# Editing an antibody Fv against a Rhodocytophaga S24 family peptidase

The starting design was an antibody Fv that sat across two helical stretches of an S24 family peptidase from Rhodocytophaga and reached an acidic patch beside them. All structures and outcomes here were computed with a structural model, so they are plausible but have not been confirmed by measurement.

Target sequence: MKANLIYSDEQVIFITNDTAMMPQLMPGSMLAGQYIETYSWTSQCNGVYAIILDSGLVLIRRIKENELLNKGLLKLHSDNPSHEPQTIMADDIHSMYSIDEILKQAVI

Starting design: VH: EVKLVESGGGLVQPGGSRKLSCAASGFTFSDYNMAWVRQAPGKGPEWVAFINWDGSLKYYADTVTGRFTISRENAKNTLYLEMSSLRSEDTAMYYCARDLSRIKLYLGIAYWGQGTSVTVSS VL: DVVMTQTPLSLPVSLGDQASISCRSSQSFEEEYASRIIHWYLQKPGQSPKLLIYKLSNRFSGVPDRFSGSGSGTDFTLKISRVEAEDLGVYFCSQSLFLYQTFGGGTKLEIK

The predicted pose of the binder on its target:
Amino acid sequence: MKANLIYSDEQVIFITNDTAMMPQLMPGSMLAGQYIETYSWTSQCNGVYAIILDSGLVLIRRIKENELLNKGLLKLHSDNPSHEPQTIMADDIHSMYSIDEILKQAVI
Amino acid sequence: EVKLVESGGGLVQPGGSRKLSCAASGFTFSDYNMAWVRQAPGKGPEWVAFINWDGSLKYYADTVTGRFTISRENAKNTLYLEMSSLRSEDTAMYYCARDLSRIKLYLGIAYWGQGTSVTVSS
Amino acid sequence: DVVMTQTPLSLPVSLGDQASISCRSSQSFEEEYASRIIHWYLQKPGQSPKLLIYKLSNRFSGVPDRFSGSGSGTDFTLKISRVEAEDLGVYFCSQSLFLYQTFGGGTKLEIK
């Protein structure tokens, strides 16, 4: 997953490159993400998010229950049932964006 | 050299109040998360409160929630802990603590002050 | 809350001995990164704790290479290859959980 930065009131455009959010988001889809302030990380749930790790890896995933505060963990869910949930550590998170809209939906 | 110097401890009666201060030097104070950690005699440390670099996020141990308030004045390089409704189980050495990492929302304590003692006794 | 349990409570040694201190977390971390939340501190008498090992196995600045940390899952170990007089004191393990840390009860390293 790559992020292309276009600053417009802290909005960032993401391009999906994996199958984790299929069938809703095909690889190559363009998404608009809104920056999430760090004090709001623990309240994020029931949505699709771009999570940028310190390694530079970008994950586009769903958060169902946010365990950051209680366990220091963030469980990332995929809409594609063939993808297993992925757990990341709070220490590895660089930034979060909420996905506000699909700008361009890719087709196979 | 990172230096953290606590003050404001002492003897207090149950139900009383205290305000602890921590003077920080040797680093850019506004870049770091800070915490208060206490240690009762003969016991391991117990985390008490967290505050991020700009003070926008605060978090407290269940044992002190509603009674203690962490705050910081970045312009004065000072961390505070306001304690109220003190109980005998609050008796401990209180340490000011600085996080390991700059501007990272994750607590991993690297530096501890010398401590200031709070004794709650009737 | 996550509880850190240290053993032994007291560890008598002779100078030059190897020493091994164990710490167990009540929460298991299965991922490779989960063990990176483990830190070790040394507290000498009358002093505050000092960081020794951070993120499982990294020595903090000024810490000699005779100290090493390791572990996985729930079980973590601090080893001292050759104990020196300056190593005596109480050792604490800890676990970072986002906005807070939990600490063990301590292991006193002392002369036989």

Binder residues carry the prefix H: or L: for the heavy or light chain, and target residues have no prefix. Numbering is sequential along each chain.

On the first helical stretch, H:W53 rested against T38, H:S56 and H:L57 against Y39, and H:L105 against T38 and W41. On the second, H:Y59 and L:L99 met L69. L:F98 spanned T42, L68 and A90.

At the acidic patch, H:K104 formed a salt bridge with target D54 and hydrogen-bonded to the backbone of D91 and I93. L:K55 paired with D91 and L:R36 with D92. Nearby, H:Y106 covered A90 and D91, and L:Y33 lay against M89.

Each step edited the best design so far, called the incumbent, and was compared with it.

## Step 1: H:S56D, H:Y106D and L:L97K

Together, H:S56D, H:Y106D and L:L97K greatly reduced predicted binding. The serine had touched Y39, the tyrosine had covered A90 and D91, and the leucine had grazed L69, K71 and G72. The variant could not be placed reliably. An aspartate near D91 and a lysine near K71 may both have met repulsion, although no edit was isolated. The starting design remained the incumbent.

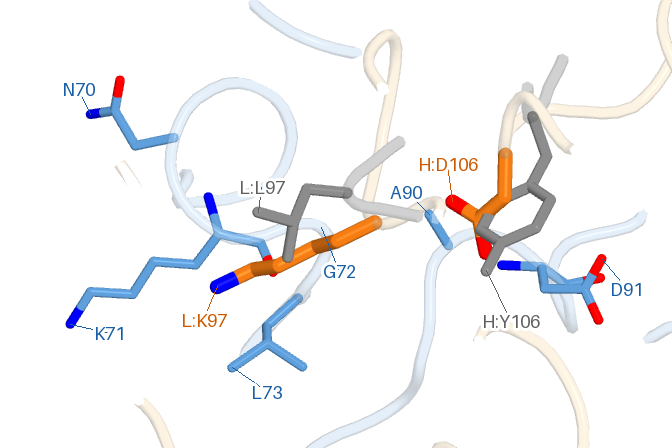
L:L97K and H:Y106D are laid onto the earlier pose near K71, G72, A90 and D91, with old side chains gray, new ones orange and target residues blue. These views use one predicted model apiece and draw its polar contacts as dashes; some don't hold up in repeat predictions, and the text doesn't count them.

## Step 2: H:N52L, L:L97S and L:F98G

With H:N52L, L:L97S and L:F98G, predicted binding improved. H:N52 had only brushed T38, whereas leucine settled against T38 and Y39, whose methyl group and ring suit a nonpolar partner. In CDR-L3, L:G98 gave up the phenylalanine's packing and lay lightly along L69 through G72, while L:S97 gained a backbone-to-backbone hydrogen bond with G72.

The pose shifted. H:Y59 gained a hydrogen bond to N70, H:L105 reached L68 and L:E32 met M89, while H:Y106 left A90. Smaller side chains may have let CDR-L3 approach more closely, but the credit belongs to the set. All three edits were carried forward.

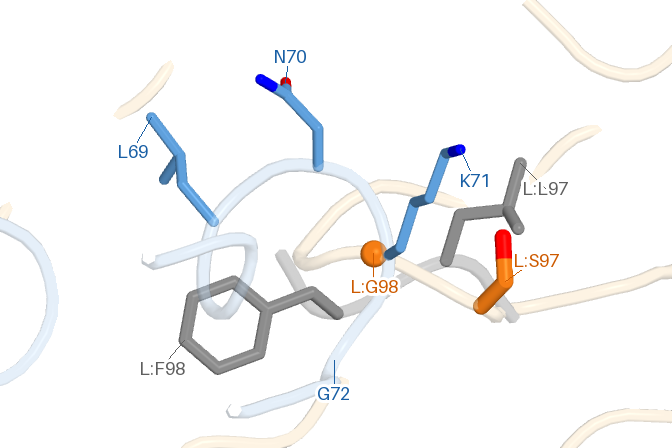
L:F98G and L:L97S are shown beside L69, N70, K71 and G72, with the old binder laid onto the new pose.

## Step 3: H:L57F, H:Y59I and H:K104R

The combination of H:L57F, H:Y59I and H:K104R sharply reduced predicted binding and was discarded. No trustworthy pose emerged, so any explanation rests on the old contacts. Isoleucine could not supply the tyrosine's hydrogen bond to N70, and phenylalanine may have fitted poorly at Y39. Arginine kept the positive charge, but its broad tip may not have suited the lysine's site among target D54, D91 and I93.

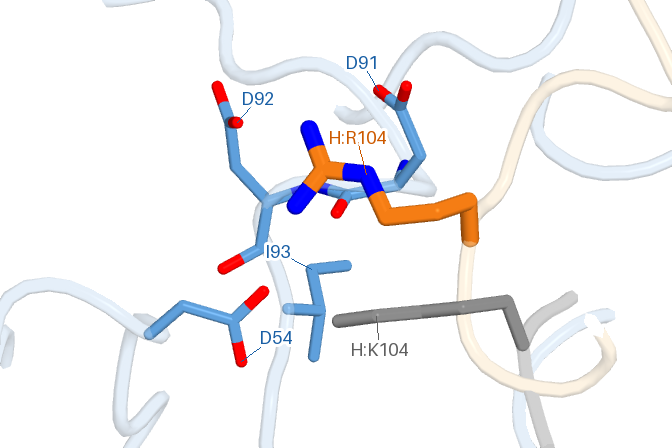
H:K104R is overlaid on the earlier pose beside target D54, D91, D92 and I93.

## Step 4: H:Y106G

H:Y106G left predicted binding essentially unchanged. Removing the ring ended its contact with D91, while L:Y100 gained packing against N70. The ring apparently contributed little, or the new contact made up for it. The incumbent kept its tyrosine.

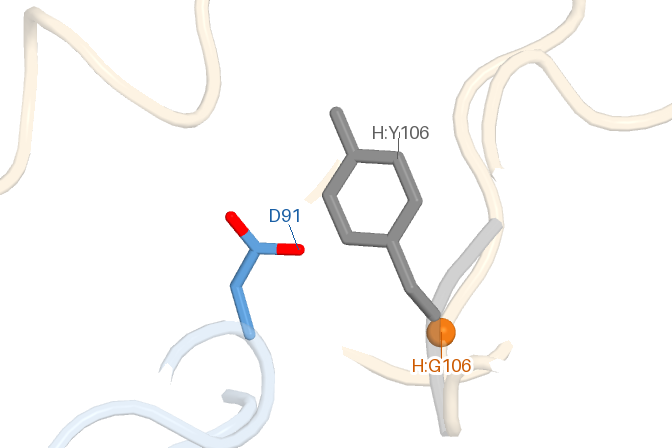
H:Y106G is shown next to D91.

## Step 5: L:G98R

After L:G98R, predicted binding was greatly reduced, so glycine stayed. It had skimmed L69, N70, K71 and G72, and the arginine variant found no dependable pose. This position had held phenylalanine in the starting design, but the shifted pose may have left little room for a long side chain, especially a positive one near K71.

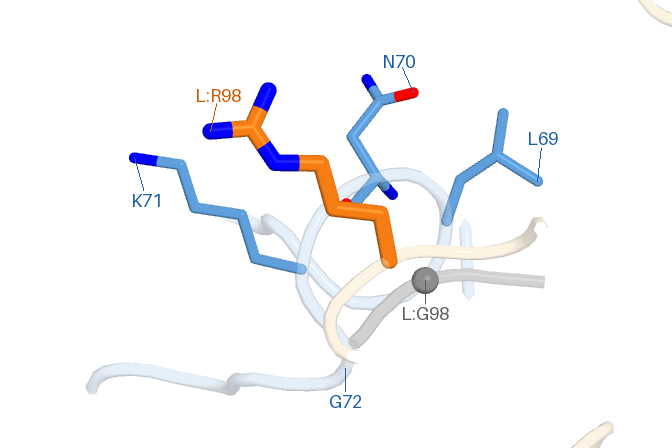
L:G98R is laid onto the earlier pose alongside L69, N70, K71 and G72.

## Step 6: H:Y59T, H:L105G and L:R36Y

H:Y59T, H:L105G and L:R36Y brought a large reduction in predicted binding and were dropped. H:Y59 had engaged L69 and N70, H:L105 had nestled against T38, W41 and L68, and L:R36 had touched M89 while pairing with D92. The new pose was uncertain. Losing nonpolar bulk and a complementary charge at once was probably costly, though the shares cannot be separated.

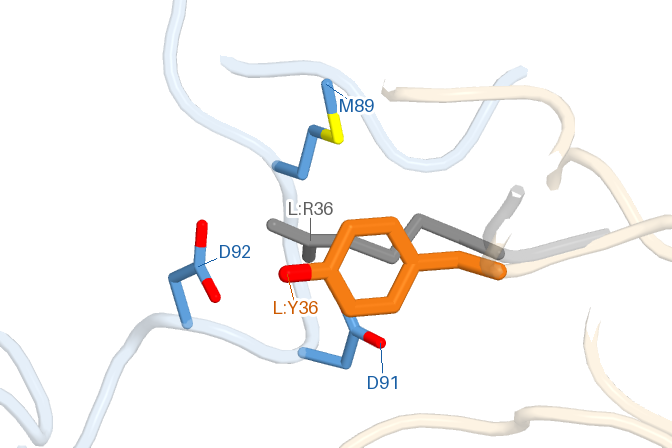
L:R36Y is superimposed on the earlier pose near M89, D91 and D92.

## Step 7: H:L52K, L:Y33W and L:L99W

Introducing H:L52K, L:Y33W and L:L99W strongly reduced predicted binding, and the model could not settle on a placement. Lysine put a charge where leucine had covered T38 and Y39. The tryptophans may have crowded close contacts: L:Y33 had touched L73 and M89 and hydrogen-bonded to the K71 backbone, while L:L99 had held L69 through packing and a backbone hydrogen bond. None of the edits was kept.

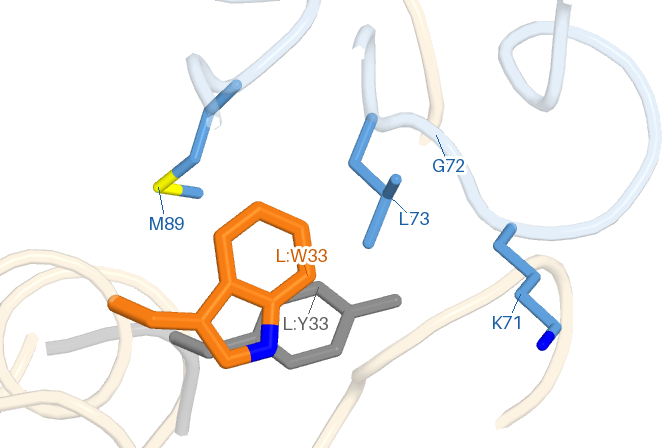
L:Y33W is shown with K71, G72, L73 and M89.

## Step 8: H:L57Y

H:L57Y alone greatly reduced predicted binding. Tyrosine preserved the leucine's contact with Y39 and added L69, so the contacts do not explain the loss. A ring may fit poorly here, which would also be consistent with the phenylalanine in step 3. Leucine was retained.

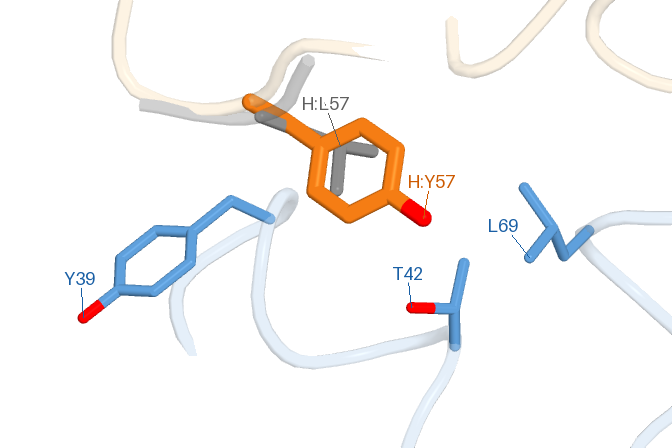
H:L57Y is shown among Y39, T42 and L69.

## Step 9: H:S56G

H:S56G improved predicted binding and joined the incumbent. The contacts offer no clear reason: packing against Y39 faded to a light touch, and H:D54 came close to the similarly charged E37. Glycine allows backbone angles that other residues disfavor, so it may have relaxed the CDR-H2 turn.

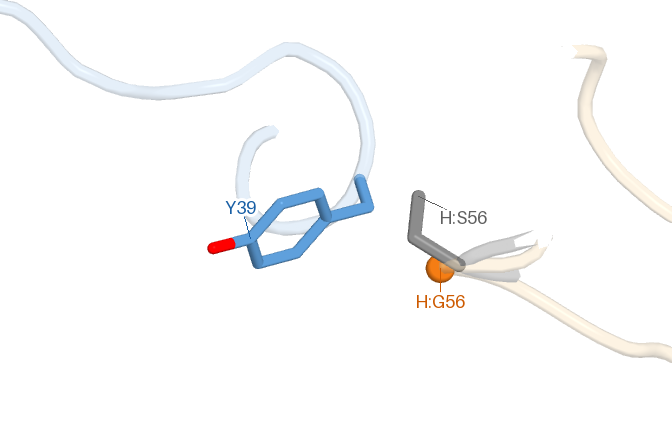
H:S56G is shown beside Y39.

## Step 10: H:L52M, L:S97L and L:Y100R

With H:L52M, L:S97L and L:Y100R, predicted binding was much reduced, and the incumbent stood. Methionine still covered T38 and Y39. L:L97 leaned on K71 but lacked the backbone bond to G72, and L:R100 lost the tyrosine's faint contact with N70.

A hydrogen bond to the K71 backbone passed from L:Y33 to L:G98, L:Y33 replaced L:E32 against M89, and H:D54 moved away from E37. The light-chain rearrangement is a plausible cause, but no edit was tested separately.

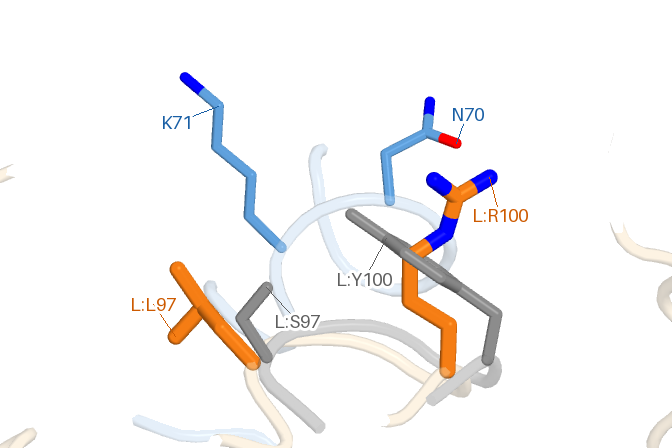
L:S97L and L:Y100R are shown near N70 and K71.

## Step 11: H:D54G, H:Y106F and L:Y33T

Combining H:D54G, H:Y106F and L:Y33T severely reduced predicted binding, and none was adopted. Glycine removed the like charge near E37, but H:F106 and H:K104 no longer packed against D91. L:T33 met M89 in place of L:E32 and lacked the tyrosine's contacts with L73 and the K71 backbone, probably because threonine is too short. Any relief from repulsion was apparently outweighed.

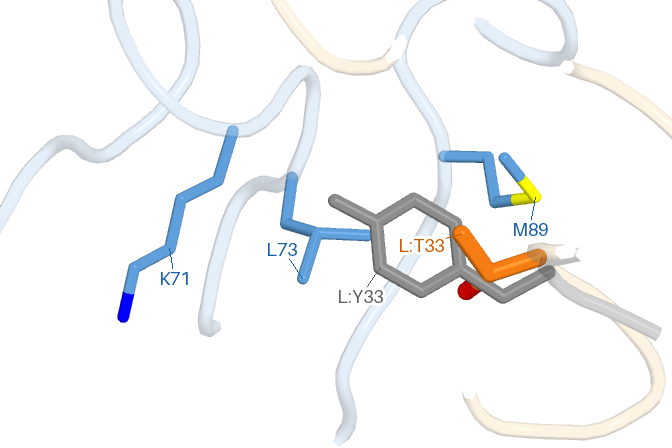
L:Y33T is shown with K71, L73 and M89.

## Step 12: H:I103R

After H:I103R, predicted binding was about the same. Neither side chain made lasting contact with the target, which suggests that extra positive charge in CDR-H3 offers little without a partner in reach. The incumbent kept isoleucine.

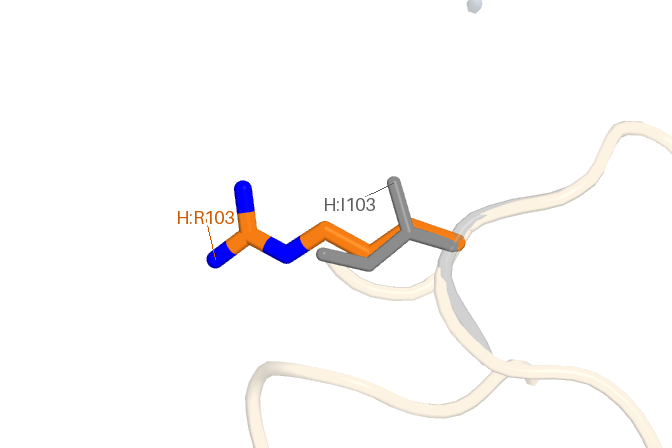
H:I103R is shown with no target residue close enough to draw.

## Step 13: L:Y100I

L:Y100I reduced predicted binding by a wide margin and was rejected. The tyrosine had only grazed N70, yet its replacement also cost the H:Y59 bond to N70, the L:S97 bond to G72 and the H:L105 contact with T38, while L:Y33 gained M89. These scattered losses suggest that the tyrosine supported the surrounding loops.

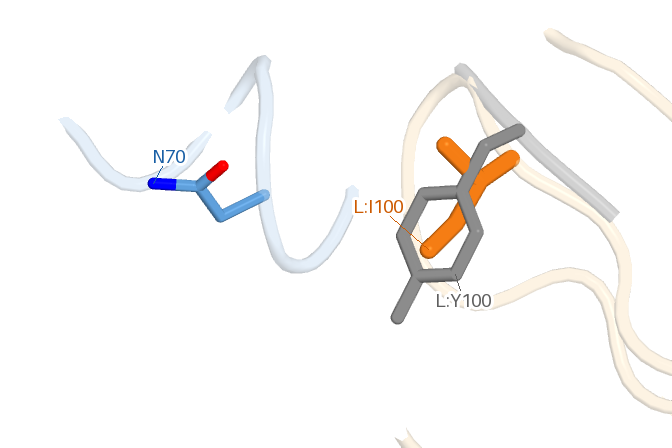
L:Y100I is shown next to N70.

## Step 14: L:Y100L

L:Y100L also greatly reduced predicted binding, so tyrosine remained. Leucine made no persistent target contact, H:Y59 again lost its bond to N70, and H:Y106 came off D91. Aliphatic bulk seemed unable to replace tyrosine, although these edits did not distinguish the role of its ring from that of its hydroxyl.

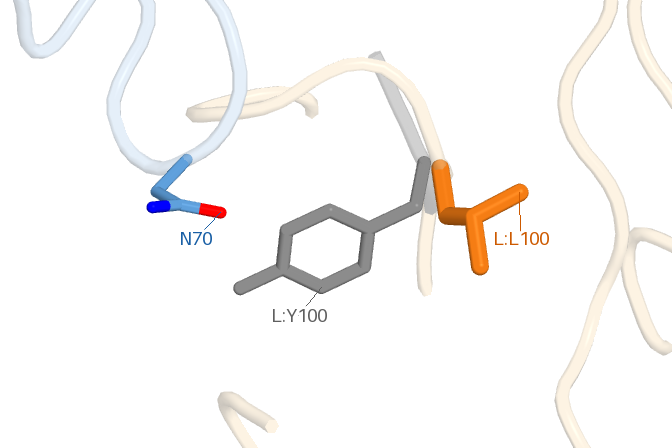
L:Y100L is shown beside N70.

## Step 15: L:K55N

With L:K55N, predicted binding was sharply reduced. The shorter, neutral asparagine lost the salt bridge to D91, and a new contact between L:Y33 and M89 did not compensate. This charge pair therefore appeared important, and lysine was kept.

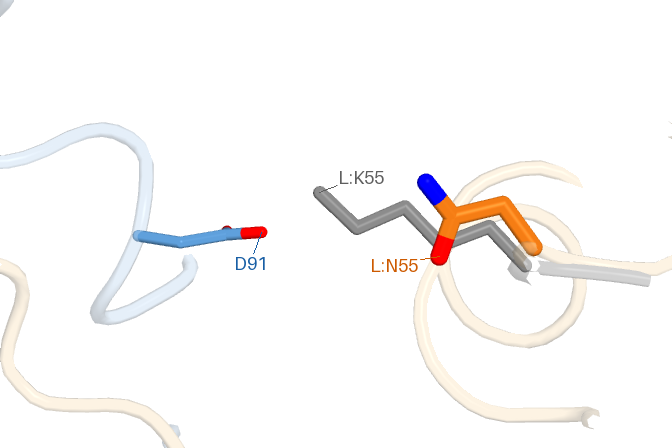
L:K55N is shown near D91.

## The final design

The best design was the incumbent from step 9, carrying H:N52L, H:S56G, L:L97S and L:F98G. Its predicted binding was greatly improved over the start, and its interface was modelled with confidence.

Final design: VH: EVKLVESGGGLVQPGGSRKLSCAASGFTFSDYNMAWVRQAPGKGPEWVAFILWDGGLKYYADTVTGRFTISRENAKNTLYLEMSSLRSEDTAMYYCARDLSRIKLYLGIAYWGQGTSVTVSS VL: DVVMTQTPLSLPVSLGDQASISCRSSQSFEEEYASRIIHWYLQKPGQSPKLLIYKLSNRFSGVPDRFSGSGSGTDFTLKISRVEAEDLGVYFCSQSSGLYQTFGGGTKLEIK

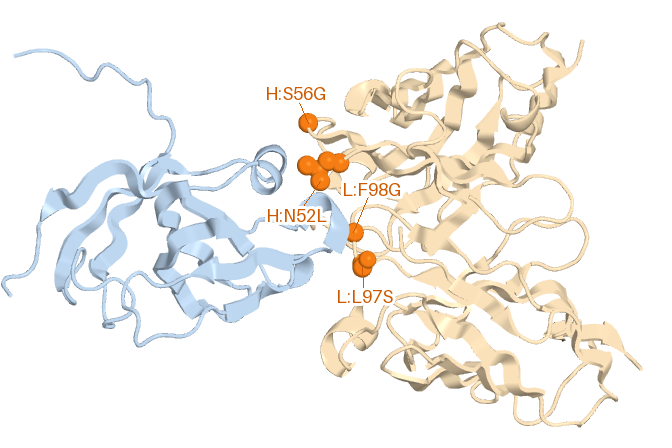
The whole final complex is shown with the target pale blue, the binder pale orange and the side chains that differ from the start as orange spheres.

## What this target wants from a binder

At the acidic patch, the predictions favored positive side chains with direct partners: L:K55 for D91, L:R36 for D92 and H:K104 for target D54. Of these, only L:K55 was tested alone. Around T38, Y39 and W41, the favored design offered nonpolar packing from H:W53 and the leucines H:L52, H:L57 and H:L105, with glycine at H:56.

Along L69 through L73, the predictions favored small residues at L:97 and L:98, backbone hydrogen bonds from L:S97 and L:L99, and tyrosines at H:59 and L:33 that could both pack and hydrogen-bond. They also favored tyrosine at L:100, despite its slight contact with the target.

The single edits to avoid, by these predictions, were tyrosine at H:57, arginine at L:98, aliphatic replacements for L:Y100 and loss of the lysine at L:55.